# Minibinder design against a nuclear transport factor 2 family protein

The starting design is a 71-residue helical minibinder, modelled against a nuclear transport factor 2 family protein from Pseudomonadota. All structures and binding effects described here are computed, not measured.

Target sequence: MPQLSAEQLVQGQLDAYNAHDLEGFLTFFSDDVRLYRPPATTPVLSGKAEFGHFYASERFNVPTLRAEVVKRMVAGNKVIDQELIFGLGEEPRQVMVVFEIKAGLIHGMWSFAADQEQG

Starting binder sequence: VEYRRLTREQLRGQAPILIRLAAKRSPELVEELRRIREAIENGPEADLEEIQRELRAFRDKHFGDLMADIP

Folding the sequences together gives this model.
Amino acid sequence: MPQLSAEQLVQGQLDAYNAHDLEGFLTFFSDDVRLYRPPATTPVLSGKAEFGHFYASERFNVPTLRAEVVKRMVAGNKVIDQELIFGLGEEPRQVMVVFEIKAGLIHGMWSFAADQEQG
Amino acid sequence: VEYRRLTREQLRGQAPILIRLAAKRSPELVEELRRIREAIENGPEADLEEIQRELRAFRDKHFGDLMADIP
Repeated sequence: MPQLSAEQLVQGQLDAYNAHDLEGFLTFFSDDVRLYRPPATTPVLSGKAEFGHFYASERFNVPTLRAEVVKRMVAGNKVIDQELIFGLGEEPRQVMVVFEIKAGLIHGMWSFAADQEQG
Repeated sequence: VEYRRLTREQLRGQAPILIRLAAKRSPELVEELRRIREAIENGPEADLEEIQRELRAFRDKHFGDLMADIP
């Protein structure tokens, strides 16, 4: 079977996310995937097992959860999505996510909030 | 928003994430999490909904800024 492109991998996990399909979602990630929230240097989620536990209990158990991609950039093994996440509060959450693909799987994620700058 | 109720196994899976994060901050946070983990392991089934709320409150209080930005 042909390998999925970086963009196809990221779109695949988004589609599984919006279907609340945990097993399908996890297939897009490497076993040692890490998610960071800079400037923190400790991974917020480390490894596929932590991804599975977090998404099962804090995302896919929210019946109204849905993510929408506003803009996407693709450069080699990197994809950057500007996302709106609905269902986690009264207002959608906006995040910017960088995905890094290695060996045909999502291996790294860096997530940034749409924070207000300080004057 | 109301989350679906979690099973004991699902709650058990969450605590190690928070313990790993807490270990980078303070031994006091690790000890509070160990108490919650003990409740997850040993509490009656009827308590699990309250234990779920307690774990979420702990996460929101101490790690909400980091965990909120997980997509």

The binder's N-terminal loop runs along target N61 and V62. Its first helix lies beside target L45, E50 and S57, while its third offers R56 and R59 to target E58. At the C-terminus, binder D69 pairs with target R37, and binder I70 and P71 settle among the target's nonpolar L35, V44, L45, F54, V97 and M109.

Each mutant is compared with the parent sequence, the best design up to that point. Substitutions always refer to binder residues.

## 1. G13Y + R20W

In the first helix, G13 only grazes target H53, while R20 forms a salt bridge with target E50 and hydrogen bonds to the backbone of P43 and V44. The mutant ranks far lower, and the parent stays.

The model finds no reliable placement for it. Tryptophan cannot reproduce arginine's charge pairing, and tyrosine adds bulk close to the target, so either could be responsible.

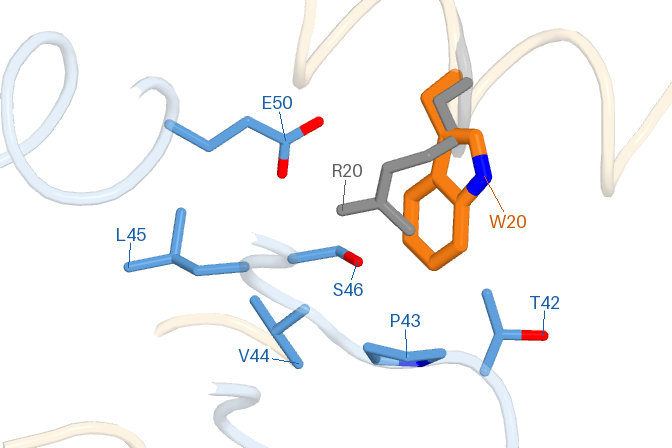
R20W, laid onto the parent's pose near target P43, V44 and E50, with the old side chain gray, the new one orange and target residues blue. In every panel, a dashed line is a polar contact in that particular model; the text counts only contacts that most of the models share.

## 2. L6F + R59L

L6, in the N-terminal loop, rests against target S57, and binder R59, in the third helix, pairs with target E58. The combination is computed to be strongly unfavorable and is dropped.

F6 spreads across target A56, S57 and N61, but L59 hardly reaches E58. The lost salt bridge plausibly costs more than the ring supplies.

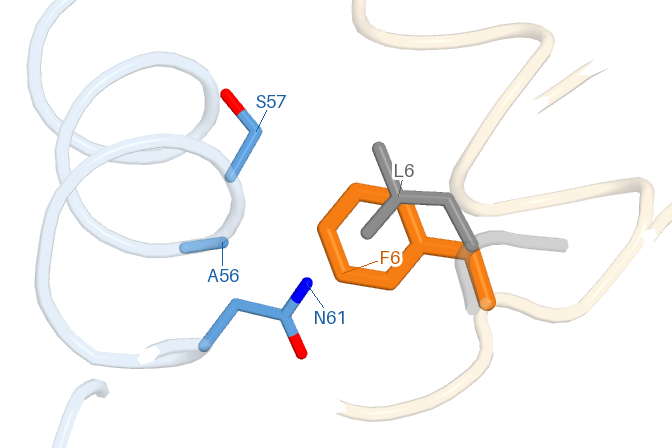
L6F beside target A56, S57 and N61.

## 3. E2I + I70E

E2 only brushes target P63, whereas I70 nestles among target L35, V44, L45, F54 and Y55. By the model, this mutant is less likely to bind, and it is not kept.

I2 remains peripheral. E70 gains a salt bridge with target R37 and a hydrogen bond to S111, but leaves L45, F54 and Y55. These polar gains probably do not repay placing a charge in a nonpolar site.

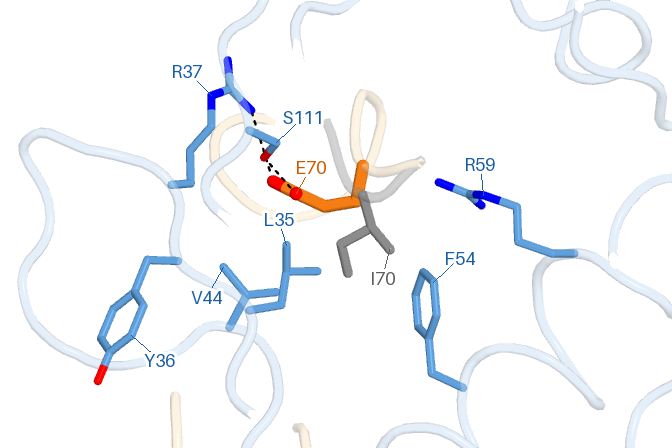
I70E among target L35, R37, V44, F54 and S111.

## 4. K24R + A68G

K24, in the first helix, leans on target T42, and the backbone of A68, at the end of the third, hydrogen bonds to target R93. The mutant ranks higher and becomes the parent sequence.

R24 makes only slight contact with T42, G68 keeps the backbone bond, and binder M67 now reaches target V44. Glycine may help the tail turn into its site, but the contacts do not clearly explain the gain.

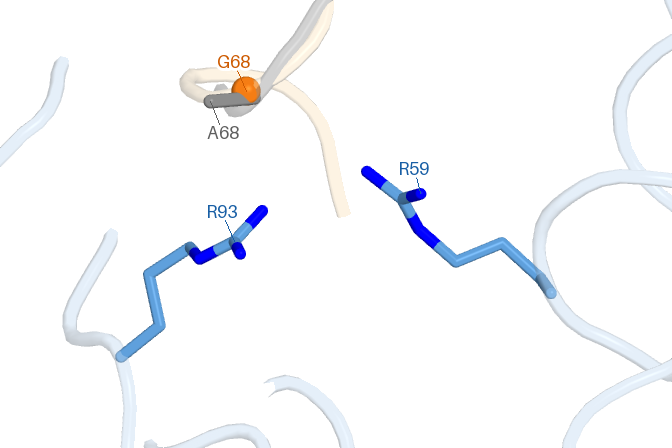
A68G near target R59 and R93.

## 5. R56T + P71Y

R56 forms a salt bridge with target E58. The terminal P71 sits against target V97 and M109, its backbone bonded to target Y55 and R59. These substitutions are expected to hurt badly, so the parent stands.

T56 has no lasting contact with the target. Y71 extends to target Q13, Y17 and E83, yet the binder's N-terminus loses contacts with target N61 and V62. The larger ring may displace the binder, or the missing partner for E58 may be the main cost.

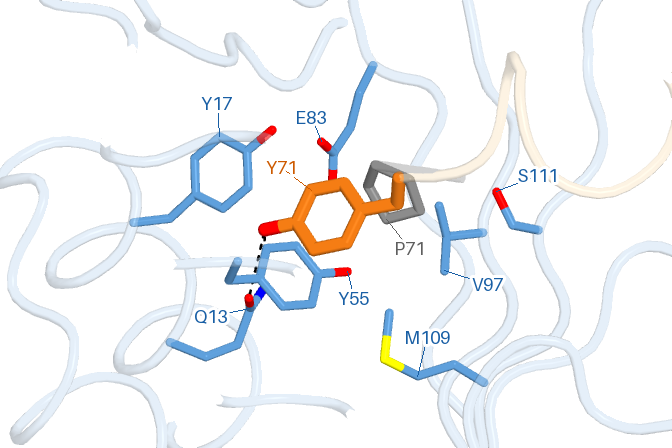
P71Y among target Q13, Y17, E83, V97 and M109.

## 6. Q14F + R56H + M67L

Q14, in the first helix, hydrogen bonds to target S57. R56 pairs with target E58, and M67 touches target V44 and F54. Together the substitutions are computed to be favorable, and all three are carried forward.

F14 lies against target F54 and E58, H56 hydrogen bonds to E58, and L67 retains the backbone bond to target R59. Covering F54 with an aromatic ring is a plausible source of the gain, though no substitution is tested alone.

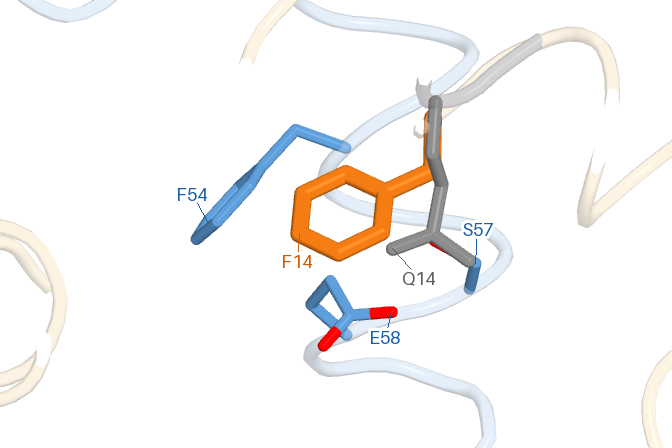
Q14F beside target F54, S57 and E58.

## 7. V1N + L6Y

V1 touches target V62 and L88, while L6 meets target S57 and N61. The ranking is essentially unchanged, and the parent is retained.

N1 lets go of the target, while Y6 hydrogen bonds to target E58 and the S57 backbone. The effects may cancel, or both positions may matter little.

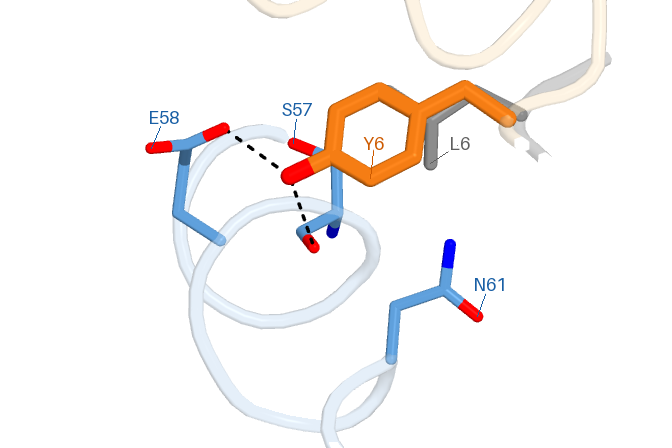
L6Y beside target S57, E58 and N61.

## 8. Y3W + R4D + I17V

Y3 contacts target E58 and V62, and R4 touches target P63 and bonds to N61 backbone to backbone. In the first helix, I17 meets target L45, E50 and F54. This mutant ranks lower and is set aside.

W3 and D4 largely preserve the loop's contacts, but the shorter V17 keeps only E50. Lost nonpolar contact is a likely cost, although the charge reversal at binder position 4 could contribute.

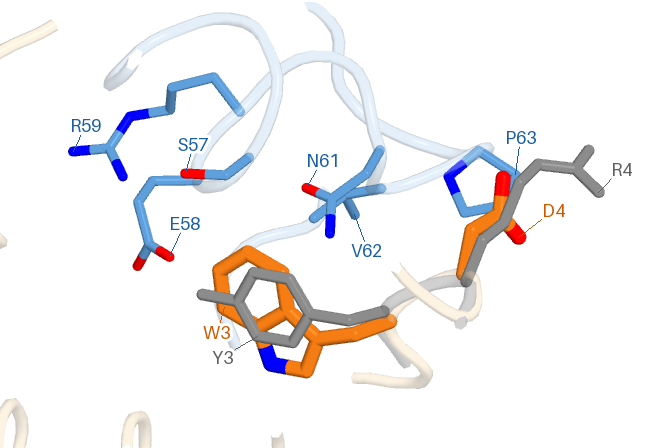
Y3W + R4D along target E58, N61, V62 and P63.

## 9. V1I + R20M + P71A

V1 lies against target V62 and L88, R20 bonds to target E50 and the P43 and V44 backbone, and P71 contacts target V97 and M109. The model rates the mutant much less likely to bind, leaving the parent in place.

I1 keeps the same partners. M20 loses arginine's polar bonds, and A71 gives up M109 while its backbone bonds shift to target Y17 and S111. Both losses probably matter, but their shares cannot be separated.

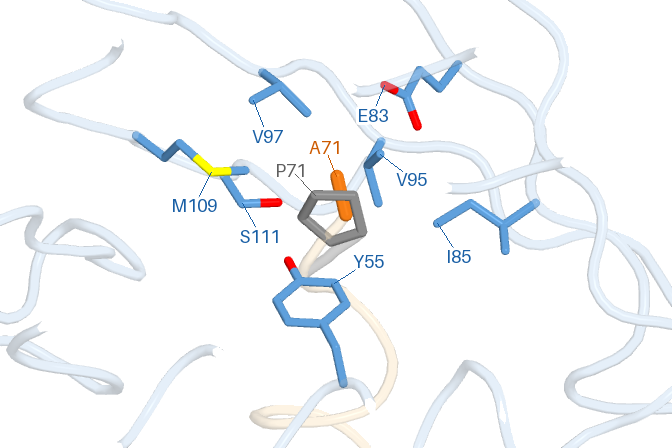
P71A near target Y55, V97, M109 and S111.

## 10. F14V + L67I

F14 covers target F54 and E58, and the backbone of L67 bonds to target R59. The pair is computed to be unfavorable and is not adopted.

I67 keeps that bond and touches target F54, but V14 reaches only target H53. Valine seems too short to replace the ring, and both new residues are β-branched, which generally suits helices less well.

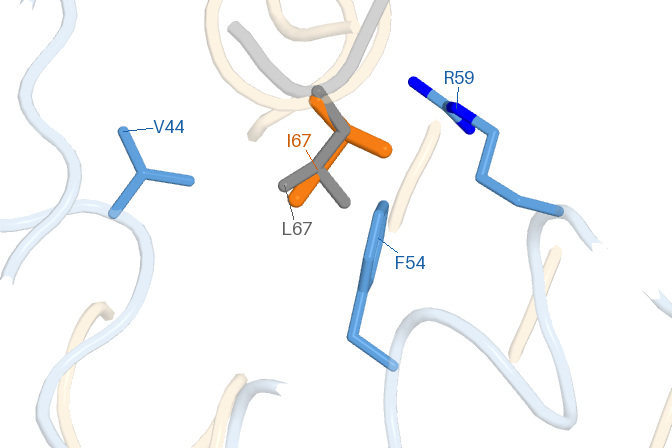
L67I near target V44, F54 and R59.

## 11. R4N + F14H

R4 holds target N61 through its backbone and touches P63, while F14 rests on target F54 and E58. The mutant falls far below the parent sequence, which is kept.

N4 preserves the backbone pairing. H14 leaves F54 and hydrogen bonds to E58, while binder H56 loses its own bond to that glutamate. A polar ring appears to be a poor replacement for phenylalanine here.

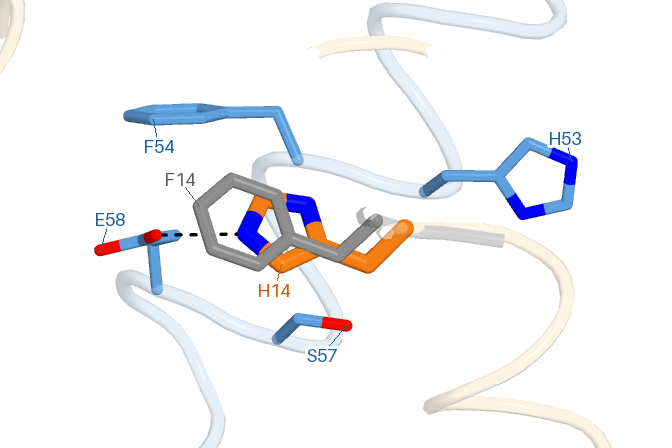
F14H near target F54, S57 and E58.

## 12. R5P + L6V

In the N-terminal loop, R5 makes only glancing contact with target N61, and L6 touches target S57 and N61. These substitutions are expected to help, and the mutant becomes the new parent.

Neither P5 nor V6 holds on to the target. However, binder Y3 and R4 now lie against N61, and R4 hydrogen bonds to the backbone of target F60. The benefit may be indirect, with proline and valine stiffening the loop in a shape that presents their neighbors well.

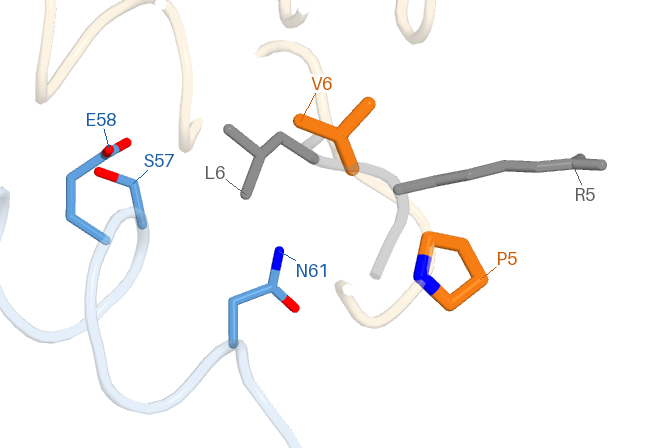
R5P + L6V near target S57, E58 and N61.

## 13. I17L + Q52E

I17 sits against target L45, E50 and F54, while Q52, in the third helix, scarcely meets target N61. The computed effect is strongly unfavorable, so neither substitution is kept.

L17 retains L45 and E50 but loses F54, and E52 stays marginal. Isoleucine's shape may matter, as may the added negative charge, but such small contact changes do not readily explain so large a drop.

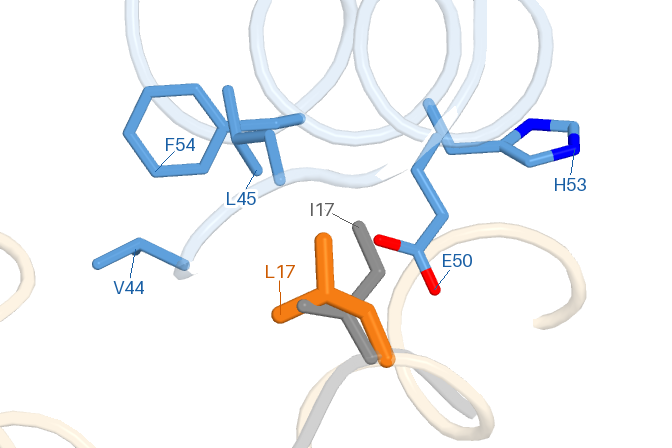
I17L beside target L45, E50 and F54.

## 14. Y3R + F14H

Y3 lies along target N61 and V62, and F14 against target F54 and E58. By the model, binding becomes much less likely, and the parent remains.

R3 adds a salt bridge with E58 and hydrogen bonds to N61 and the nearby target backbone. H14 also bonds to E58, this time staying on F54. Polar groups pay to shed water, so the extra bonds may bring little. Both F14H mutants rank far lower, which casts suspicion on histidine without isolating it.

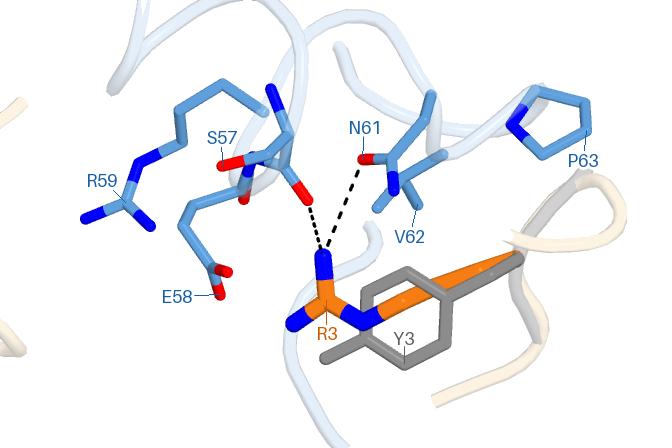
Y3R beside target S57, E58, N61 and V62.

## 15. Q10F + I17A

In the first helix, Q10 touches target S57, and I17 contacts target L45, E50 and F54. The mutant ranks far lower and is discarded.

F10 adds contact with target H53, but A17 loses L45 and F54, and binder V1 and Y3 also lose contacts. As with valine and leucine at position 17, the departure from F54 may be part of the cost.

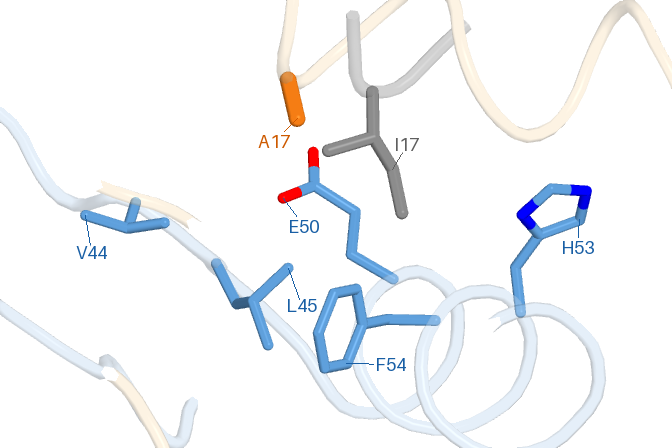
I17A near target V44, L45, E50 and F54.

## 16. P5L + R59K

P5 has no persistent target partner, and binder R59 pairs with target E58. The change is expected to hurt, and the parent is kept.

K59 preserves the salt bridge and L5 stays off the target, but binder R4 loses its bond to the target F60 backbone. This fits a loop-shaping role for proline, although lysine may also be a weaker substitute for arginine.

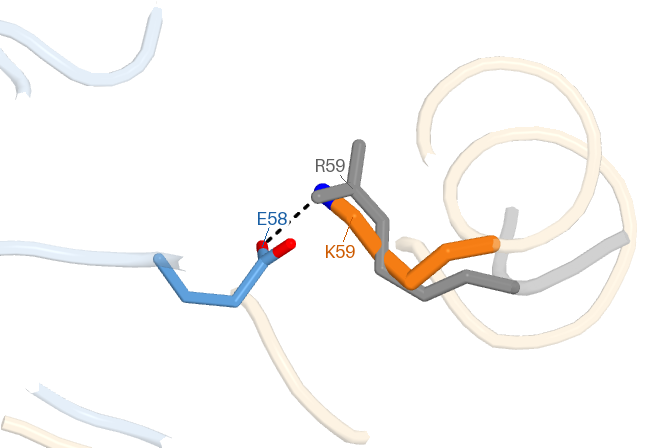
R59K beside target E58.

## The final design

The best design overall is mutant 12, which carries R5P + L6V + Q14F + K24R + R56H + M67L + A68G. It ranks far higher than the start, and its interface is predicted with confidence.

Final binder sequence: VEYRPVTREQLRGFAPILIRLAARRSPELVEELRRIREAIENGPEADLEEIQRELHAFRDKHFGDLLGDIP

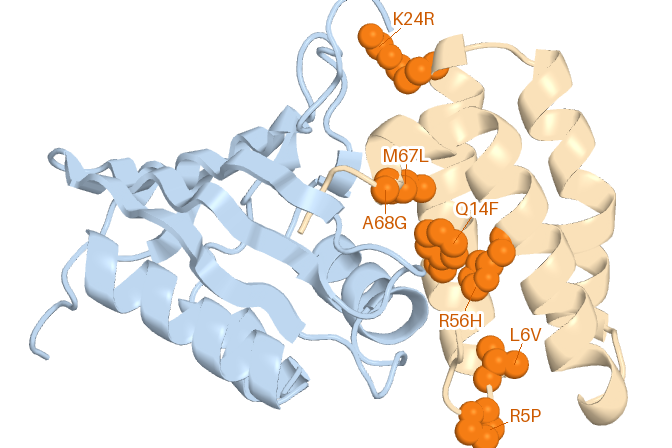
The final complex, with the target pale blue, the binder pale orange and side chains that differ from the start as orange spheres.

## What this target wants from a binder

Because substitutions always come in groups, preferences at single positions are inferences. The predictions favor nonpolar cover for the target patch around V44, L45 and F54, supplied by binder F14, I17, L67 and I70, with a terminal proline against target V97 and M109.

Around this patch, they favor binder R20 for target E50 and the nearby backbone, and binder H56 and R59 for target E58. Binder D69 pairs with target R37 in the final model, though it is never varied. At the N-terminus, binder P5 and V6 seem to help Y3 and R4 lie along target F60 to P63.

The predictions argue against a small or polar residue at binder position 14, reshaping I17, a charge at 70, hydrophobic replacements for R20 or R59, and tyrosine or alanine at 71. Extra hydrogen bonds and salt bridges do not rescue the modelled designs that give up these features.